# Minibinder variants against Autophagy-related protein 16-1

The target is Autophagy-related protein 16-1.

Target sequence: MAAKFLGEPSKVVSGSHDRTLKIWDLRNKACIETKFTGSSCNDLVTSDGAGSTIISGHFDQRIRFWDTRAESSSNDILLEGKVTSLDLSRDTNYLLSCVRDDTVKLIDLRMKKIIGSFSADGFKVAFDWTRAAFSPDGQYIAAGSSDGSVFIWSVATHMVENVLKNHAAYLLETQVYRAKSVPRQKEKENKIEEEDQRNRTSS

Starting binder sequence: MSEVERVKMQIKEAQGRQYEKLRELIRKFQRRVREAEEDGEGEAERKEQALEDLEAEFEEAARRYQEELLRLVRELEAAKLRAAS

Here is the predicted structure of the unmutated complex.
């Protein structure tokens, strides 16, 4: 679920897992409009300071564009995975979308087309909360990977410039895997069998 | 110490805090499992609850860590730009 101001601080748009975008007037504390999106919204941004365009990213692998005056989206972009986050460039001309196909997509908002795709060996997007973001001058993209590493790409070259590694992630995965694995059930069954043996012997 | 080096140190410190947080969660989980096994009362249910709590705490810790790292990486890139001007 995400929420953003629509230019003036009195209006907010929110996106929800209930497949709606809602526009709120904070002065009246009222929902003034509901747009039905057709899929759970994972993130959203507003494309300008006036809040005339809302851009939403969805579980059904779509980025939807909304004019605040229209009931339906226009010029949707279909991706190859769930959208986990959106980030708008400072000049508002470009959009990043982190996608559960293990990529970050660069989108030209005037063309509403994908103009770049960023990936790397070891970069994985397994969580719905994974975020990607532009650097302040728009020359680099940074994104979190499922192993806790942060990858940094050059926008111009599409090449990885740096990877901030996280070695602790493997320790976590090992412990969670052990906790969920079959040995727990087998260990419990062995304890029951040992208890029964002791009872028969002592009686 | 330059601004760039200061932010690099903050990133290293964040990585260290995350490592220790994750170790703390693992120790807490292991303790709860041992206590459930020693007590015997509701052992399966207590182990399942400990696992659910562990998974939720890991996910929250990972989310907060990624937010902090992304913020620090943005600051690092800004500091590099300032140092180059």
């Amino acid at each position: 679920m995400a929420a953003k101001f629509l230019g003036e601080p009195s209006k907010v748009v929110s996106g929800s897992h209930d497949r709606t975008l809602k526009i709120w007037d904070l002065r009246n504390k009222a929902c003034i409009e509901t747009k039905f999106t057709g899929s759970s919204c994972n993130d959203l941004v507003t494309s300008d300071g006036a809040g005339s365009t809302i851009i939403s990213g969805h579980f059904d692998q779509r980025i939807r564009f909304w004019d605040t005056r229209a009931e339906s989206s226009s010029n949707d972009i279909l991706l190859e995975g769930k959208v986990t986050s959106l980030d708008l460039s400072r000049d508002t001309n470009y959009l990043l979308s982190c996608v559960r196909d293990d990529t970050v997509k660069l989108i030209d908002l005037r063309m509403k087309k994908i103009i770049g795709s960023f990936s790397a060996d070891g970069f994985k997007v397994a969580f719905d909360w994974t975020r990607a973001a532009f650097s302040p001058d728009g020359q680099y993209i940074a994104a979190g990977s499922s192993d806790g590493s942060v990858f940094i790409w050059s926008v111009a070259t599409h090449m990885v410039e740096n990877v901030l590694k996280n070695h602790a992630a493997y320790l976590l995965e090992t412990q969670v895997y052990r906790a969920k694995s079959v040995p727990r059930q087998k260990e419990k069954e062995n304890k029951i069998e040992e208890e029964d043996q002791r009872n028969r012997t002592s009686s | 110490m330059s601004e760039v080096e200061r932010v690099k140190m903050q990133i290293k410190e964040a990585q260290g805090r995350q490592y220790e947080k994750l170790r703390e969660l693992i120790r807490k989980f292991q303790r709860r499992v041992r206590e459930a096994e020693e007590d015997g009362e509701g052992e399966a249910e207590r182990k399942e609850q400990a696992l659910e709590d562990l998974e939720a705490e890991f996910e929250e810790a990972a989310r907060r860590y990624q937010e902090e790292l992304l913020r620090l990486v943005r600051e690092l890139e800004a500091a590099k730009l300032r140092a180059a001007s």

All structures and binding outcomes described here are computed predictions, not measurements.

## Round 1: Y19E and F29Y

The binder bearing Y19E and F29Y, both in helix 1, is predicted to engage the target more tightly than the starting design, which cannot be placed reliably on the target. Binder Y29 now rests against target V176, while E19 only grazes target H167. Neither mutation can be credited alone, and both enter the parent sequence.

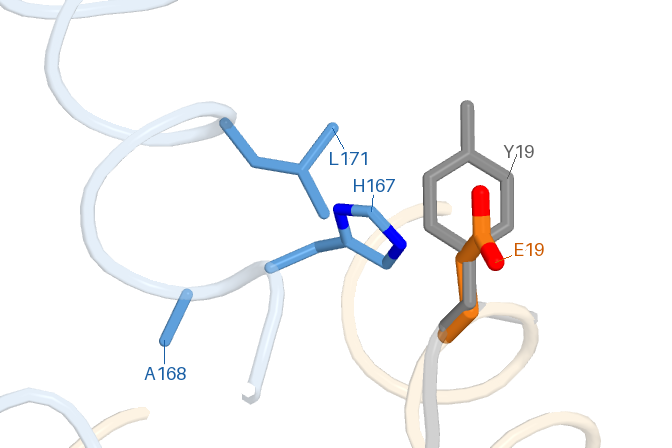
Binder mutation Y19E near target H167, A168 and L171, with the old side chain in gray, the new one in orange and target residues in blue. In every panel, a dashed line is a polar contact in that particular model; the description keeps to bonds found in a majority of the models.

## Round 2: E77F

For the E77F variant, modelled binding is far better. In helix 2, binder E77 lies against target S135 and Y140; F77 keeps both contacts and also reaches target I152. An aromatic ring probably suits this partly nonpolar patch better than a carboxylate, which is costly to shield from water.

Elsewhere, binder Q66 moves its hydrogen bond from the backbone of target S145 to that of R131 and leaves target G148. Binder L70 gains target V150, F58 loses target A168, and R74 approaches the similarly charged target R90. E77F joins the parent sequence.

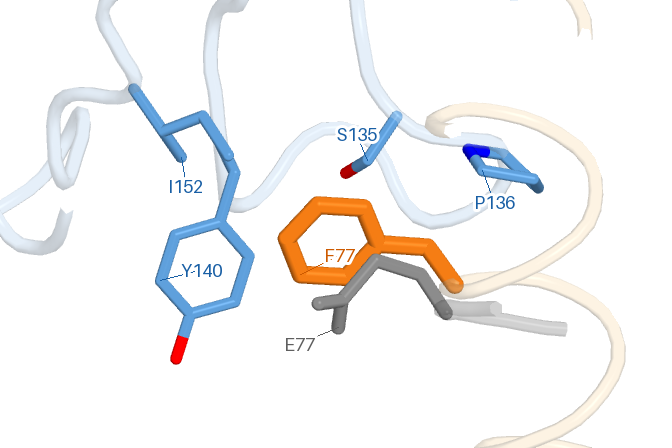
Binder mutation E77F with target S135, P136, Y140 and I152.

## Round 3: L51M

With L51M in helix 2, the binder is expected to stick to the target about as before. Binder L51 only brushes target V176 and Y177, whereas M51 lies against target R184. The hydrogen bond from binder E55 to target Y177 disappears, so a gain and a loss may offset each other. The parent sequence keeps L51.

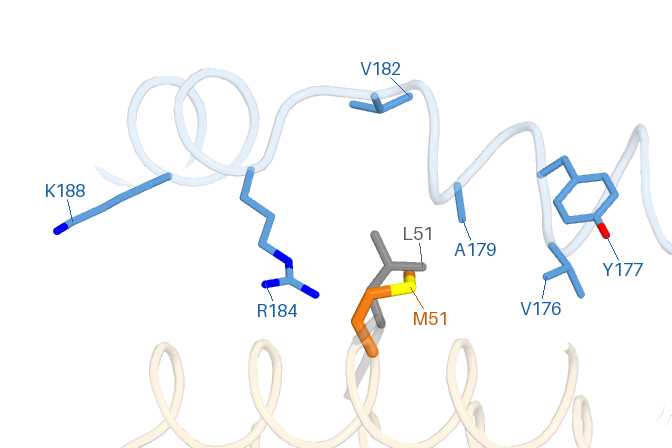
Binder mutation L51M with target V176, Y177 and R184.

## Round 4: I11M and R23V

If the binder acquires I11M and R23V in helix 1, the predicted complex is far less stable. Binder position 11 has only marginal contact with target L164 in either form. The long side chain of binder R23 lies along target L171, which the shorter V23 hardly reaches.

Binder R74 gains target A133 but loses its hydrogen bond to the backbone of target F134, and L70 leaves target V150. Reduced packing and valine's low helix propensity could contribute, but the effects of the two mutations cannot be separated. Neither is kept.

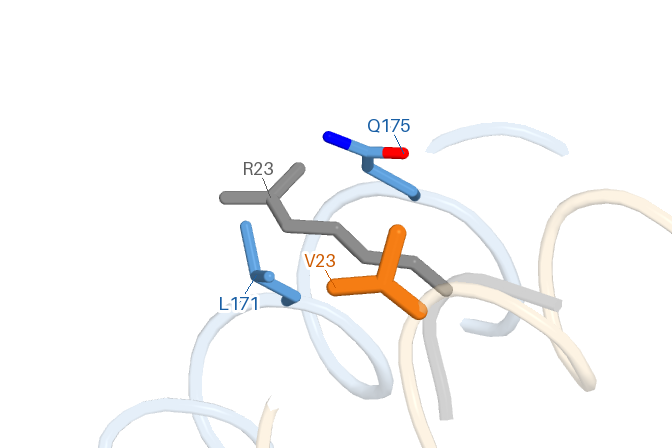
Binder mutation R23V with target L171 and Q175.

## Round 5: F58A

In the F58A variant, the computed interaction with the target is essentially preserved. Binder F58, in helix 2, presses against target L172, and alanine retains little of that contact. Binder I26 gains contact with the same leucine, which may compensate for the missing ring. The parent sequence retains F58.

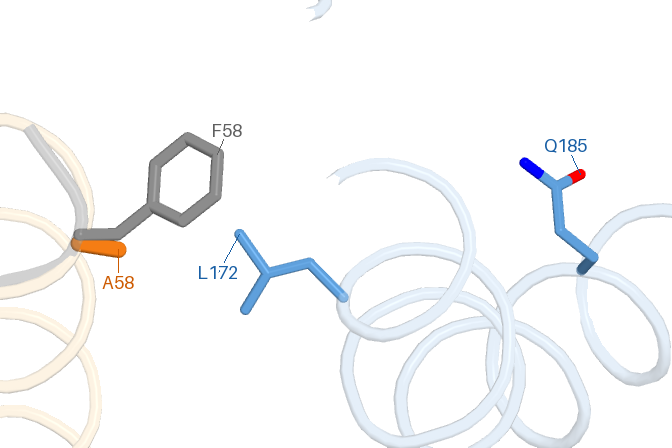
Binder mutation F58A with target L172 and Q185.

## Round 6: E59W

Applied to the parent sequence, E59W in helix 2 strongly disfavors predicted binding. Binder E59 sits against target F127 and W129 and forms a hydrogen bond with W129. W59 contacts target F127 and L172 but no longer engages W129. Farther along the helix, binder L70 and R74 lose target V150 and P136, respectively.

A carboxylate can accept a hydrogen bond where an indole side chain is a donor, so the added bulk probably cannot replace this polar interaction. E59 stays.

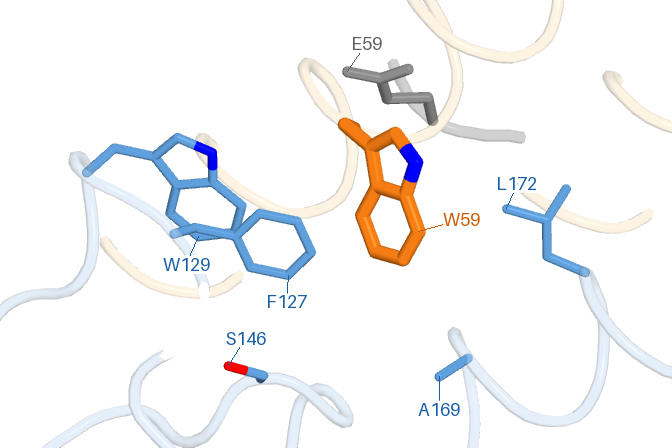
Binder mutation E59W with target F127, W129 and L172.

## Round 7: A62G

The binder bearing A62G in helix 2 is predicted to engage the target far less tightly than the parent sequence does. Both alanine and glycine merely skim target W129, so the local contacts do not explain the drop. Glycine's flexibility may destabilize the helix, consistent with binder L70 leaving target V150 and R74 leaving target P136. The mutation is not carried forward.

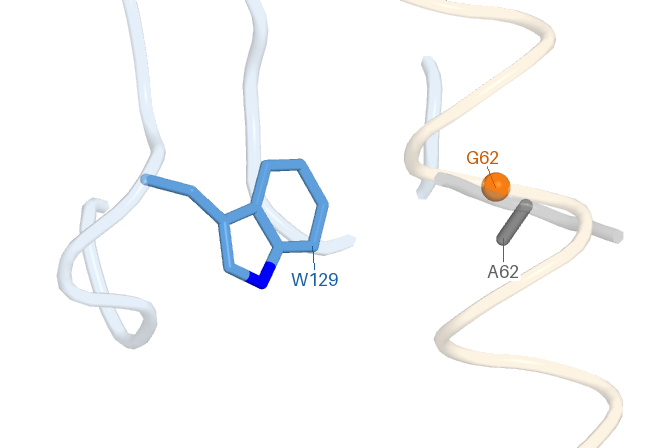
Binder mutation A62G with target W129.

## Round 8: I11V and L81F

For the variant with I11V and L81F, modelled binding is far worse. In helix 1, binder V11 remains at the fringe of target L164, as I11 does. Near the end of helix 2, binder L81 rests on target D137, but F81 finds no consistent partner. Binder R74 also loses target P136 and its hydrogen bond to the backbone of target F134.

The rigid ring may fit this edge poorly, although an effect of I11V on the binder's fold cannot be excluded. The parent sequence is unchanged.

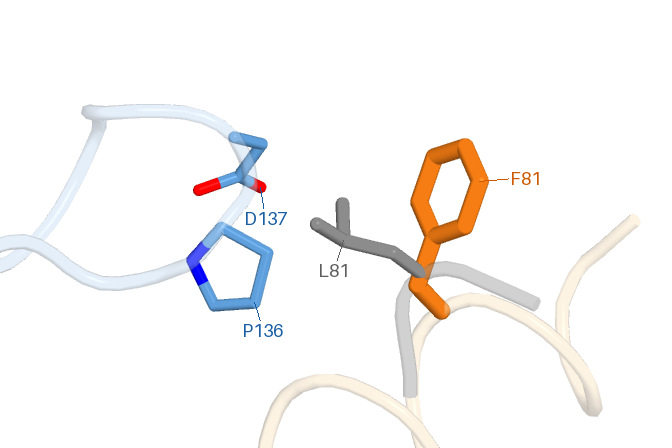
Binder mutation L81F with target P136 and D137.

## Round 9: L54F

L54F is expected to leave the binder sticking to the target about as tightly as before. Leucine and phenylalanine at this helix 2 position both contact target L172 and V176, suggesting that this nonpolar surface accepts either shape. Binder F58 gains target F127, while Y65 loses target N166 and R74 loses its hydrogen bond to target F134. L54 is retained.

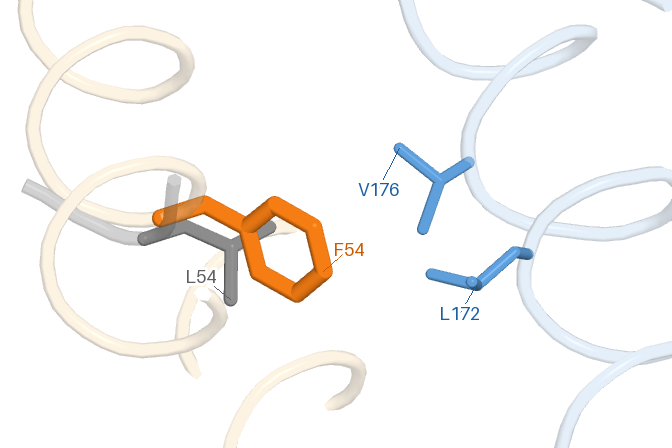
Binder mutation L54F with target L172 and V176.

## Round 10: E55Q

If the binder acquires E55Q in helix 2, the complex is predicted to be less stable. Binder E55 forms a hydrogen bond with target Y177, whereas Q55 makes only glancing contact. The neutral amide is probably a weaker partner for tyrosine than the carboxylate is. Binder L51 gains target K180, but L70 and R74 lose target V150 and P136, respectively. The parent sequence keeps E55.

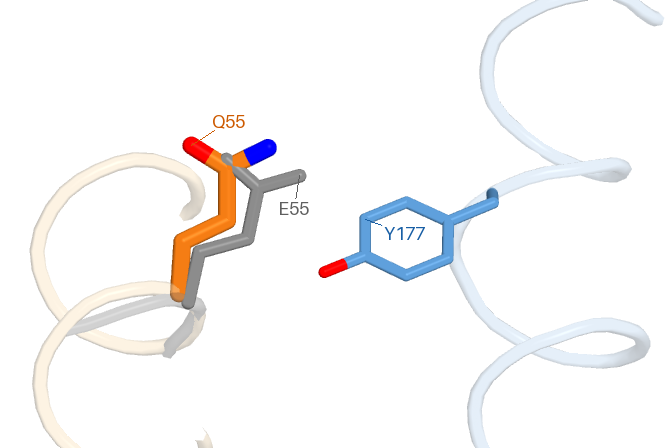
Binder mutation E55Q with target Y177, the old binder superimposed on the new pose.

## Round 11: F77V and L81M

In the variant with F77V and L81M, both in helix 2, the computed interaction is greatly weakened. Binder V77 touches target S135 and P136 but lacks the contacts that F77 makes with target Y140 and I152. Binder M81, like L81, meets target D137. Binder Q66 loses its hydrogen bond to target R131, and L70 leaves target V150.

The contacts point to the missing ring as the likelier cause, although L81M may contribute. Neither mutation is kept.

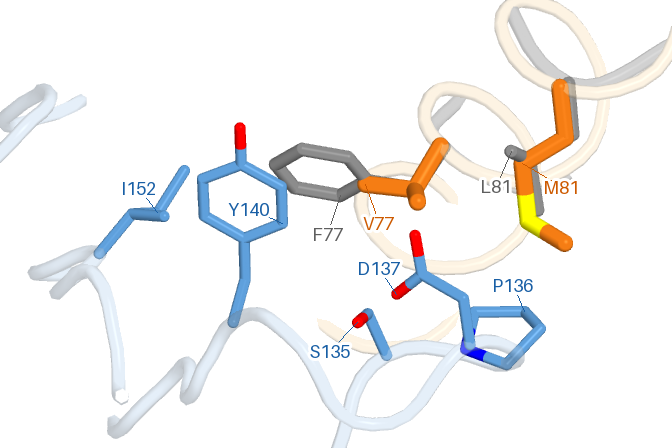
Binder mutations F77V and L81M with target S135, P136, D137, Y140 and I152.

## Round 12: L69M

Applied to the parent sequence, L69M in helix 2 favors predicted binding. Binder L69 contacts target V150, whereas M69 settles against target L164. The longer, unbranched methionine may adapt better to this nonpolar strand surface. Binder L70 also leaves target V150, so that loss, seen in several poorer variants, need not be harmful in itself. L69M enters the parent sequence.

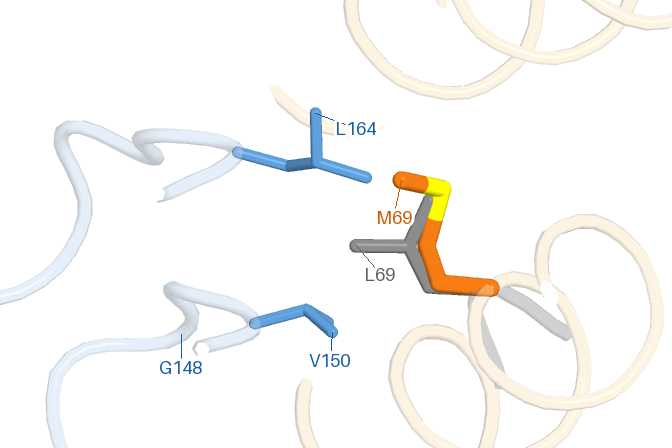
Binder mutation L69M with target G148, V150 and L164.

## Round 13: L22I

The binder bearing L22I in helix 1 is predicted to engage the target about as tightly as the parent sequence does. Binder L22 spans target A168 and L171, while I22 retains only A168. A new hydrogen bond between binder Y65 and target N166 may balance the reduced packing. L22 stays.

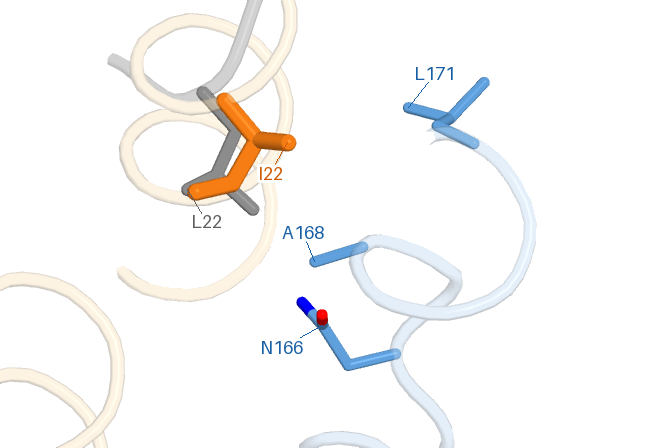
Binder mutation L22I with target N166, A168 and L171.

## Round 14: Q66I

For the Q66I variant, modelled binding is worse. Binder Q66, in helix 2, lies against target W129 and G144 and forms a hydrogen bond with the backbone of target R131. I66 keeps the packing and adds target G148, while binder F58 gains target A169. Isoleucine has no polar side-chain group, however, and the extra contacts apparently do not repay the lost hydrogen bond. The parent sequence keeps Q66.

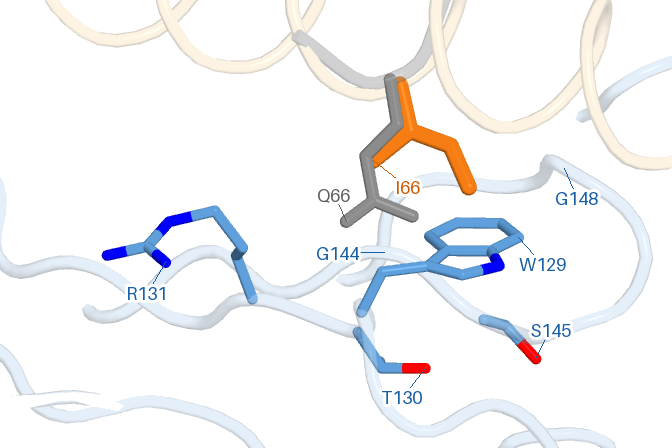
Binder mutation Q66I with target W129, R131, G144 and G148.

## Round 15: F77W

With F77W in helix 2, the binder is expected to stick to the target much as before. Binder W77 keeps target S135 and Y140, gives up I152, and adds F134, P136, I141 and A142. Target P136 also exchanges binder R74 for L81. The broader footprint brings no clear benefit, suggesting that phenylalanine already supplies the aromatic surface this patch needs. F77 is retained.

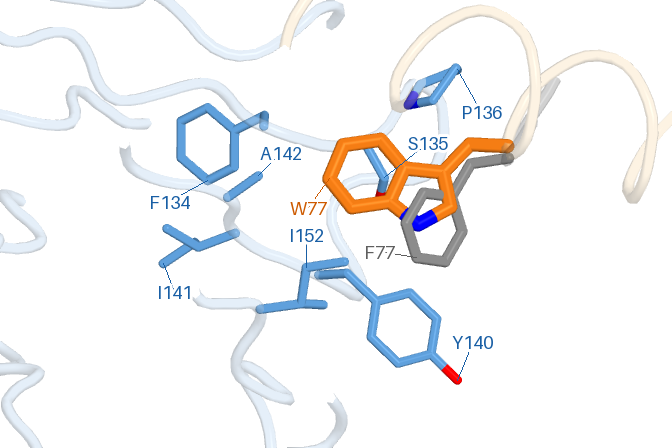
Binder mutation F77W with target F134, S135, P136, Y140, I141, A142 and I152.

## Round 16: L54E and L70W

If the binder acquires L54E and L70W in helix 2, the predicted complex is far less stable. In the parent sequence, binder L54 covers target V176, and L70 fits against target R131, A142 and A143. The variant has no reliable bound arrangement, so its contacts cannot be assigned. A charge on a nonpolar surface, an oversized ring in a tight space, or both could be responsible. Neither mutation is kept.

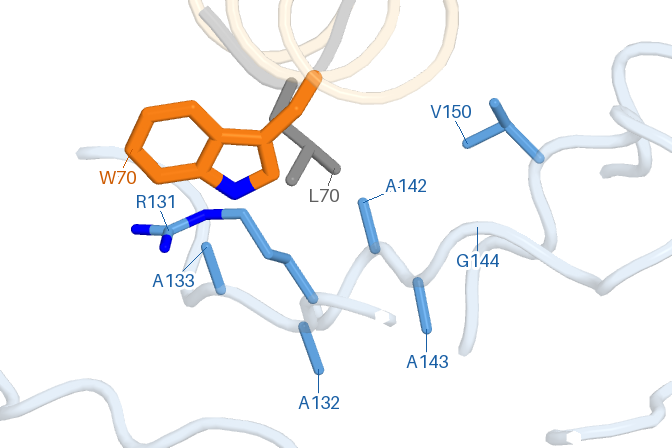
Binder mutation L70W with target R131, A142, A143 and V150.

## Final design: Y19E, F29Y, L69M and E77F

The best design is the parent sequence established in round 12. It is predicted to bind far better than the starting design, and its interface is modelled with confidence.

Final binder sequence: MSEVERVKMQIKEAQGRQEEKLRELIRKYQRRVREAEEDGEGEAERKEQALEDLEAEFEEAARRYQEEMLRLVRELFAAKLRAAS

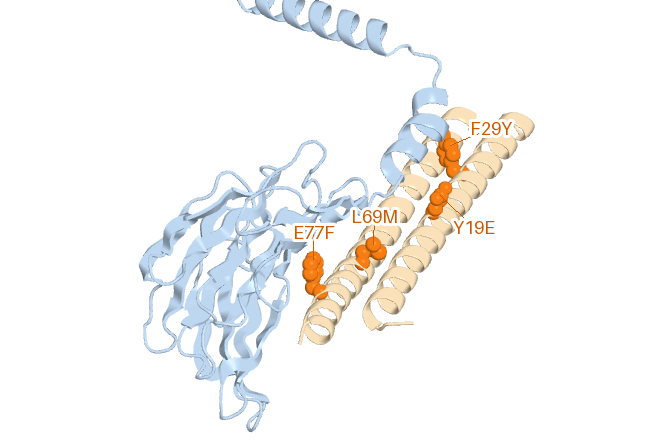
The final complex, with the target in pale blue, the binder in pale orange and side chains that differ from the start as orange spheres.

## What the target favors

Helix 2 of the binder carries most of the interface. Against the target's strands, the predictions favor an aromatic residue at binder position 77 beside target Y140, with phenylalanine and tryptophan about equal, and methionine at 69 against target L164. They also favor polar side chains where hydrogen bonds form: binder E55 with target Y177, E59 with target W129, and Q66 with the backbone of target R131.

Binder L22, R23, I26, Y29, L54 and F58 cover the helical target surface from A168 to V176. This largely nonpolar region tolerates isoleucine at binder position 22, phenylalanine at 54 or alanine at 58 without gaining from them.

The predictions disfavor glutamate at binder position 77, glycine at 62, tryptophan at 59, isoleucine at 66 and glutamine at 55. With less certainty, because the evidence comes from paired mutations, they favor keeping binder I11, E19, R23, Y29, L70 and L81, and avoiding a negative charge at 54 or a small side chain at 77.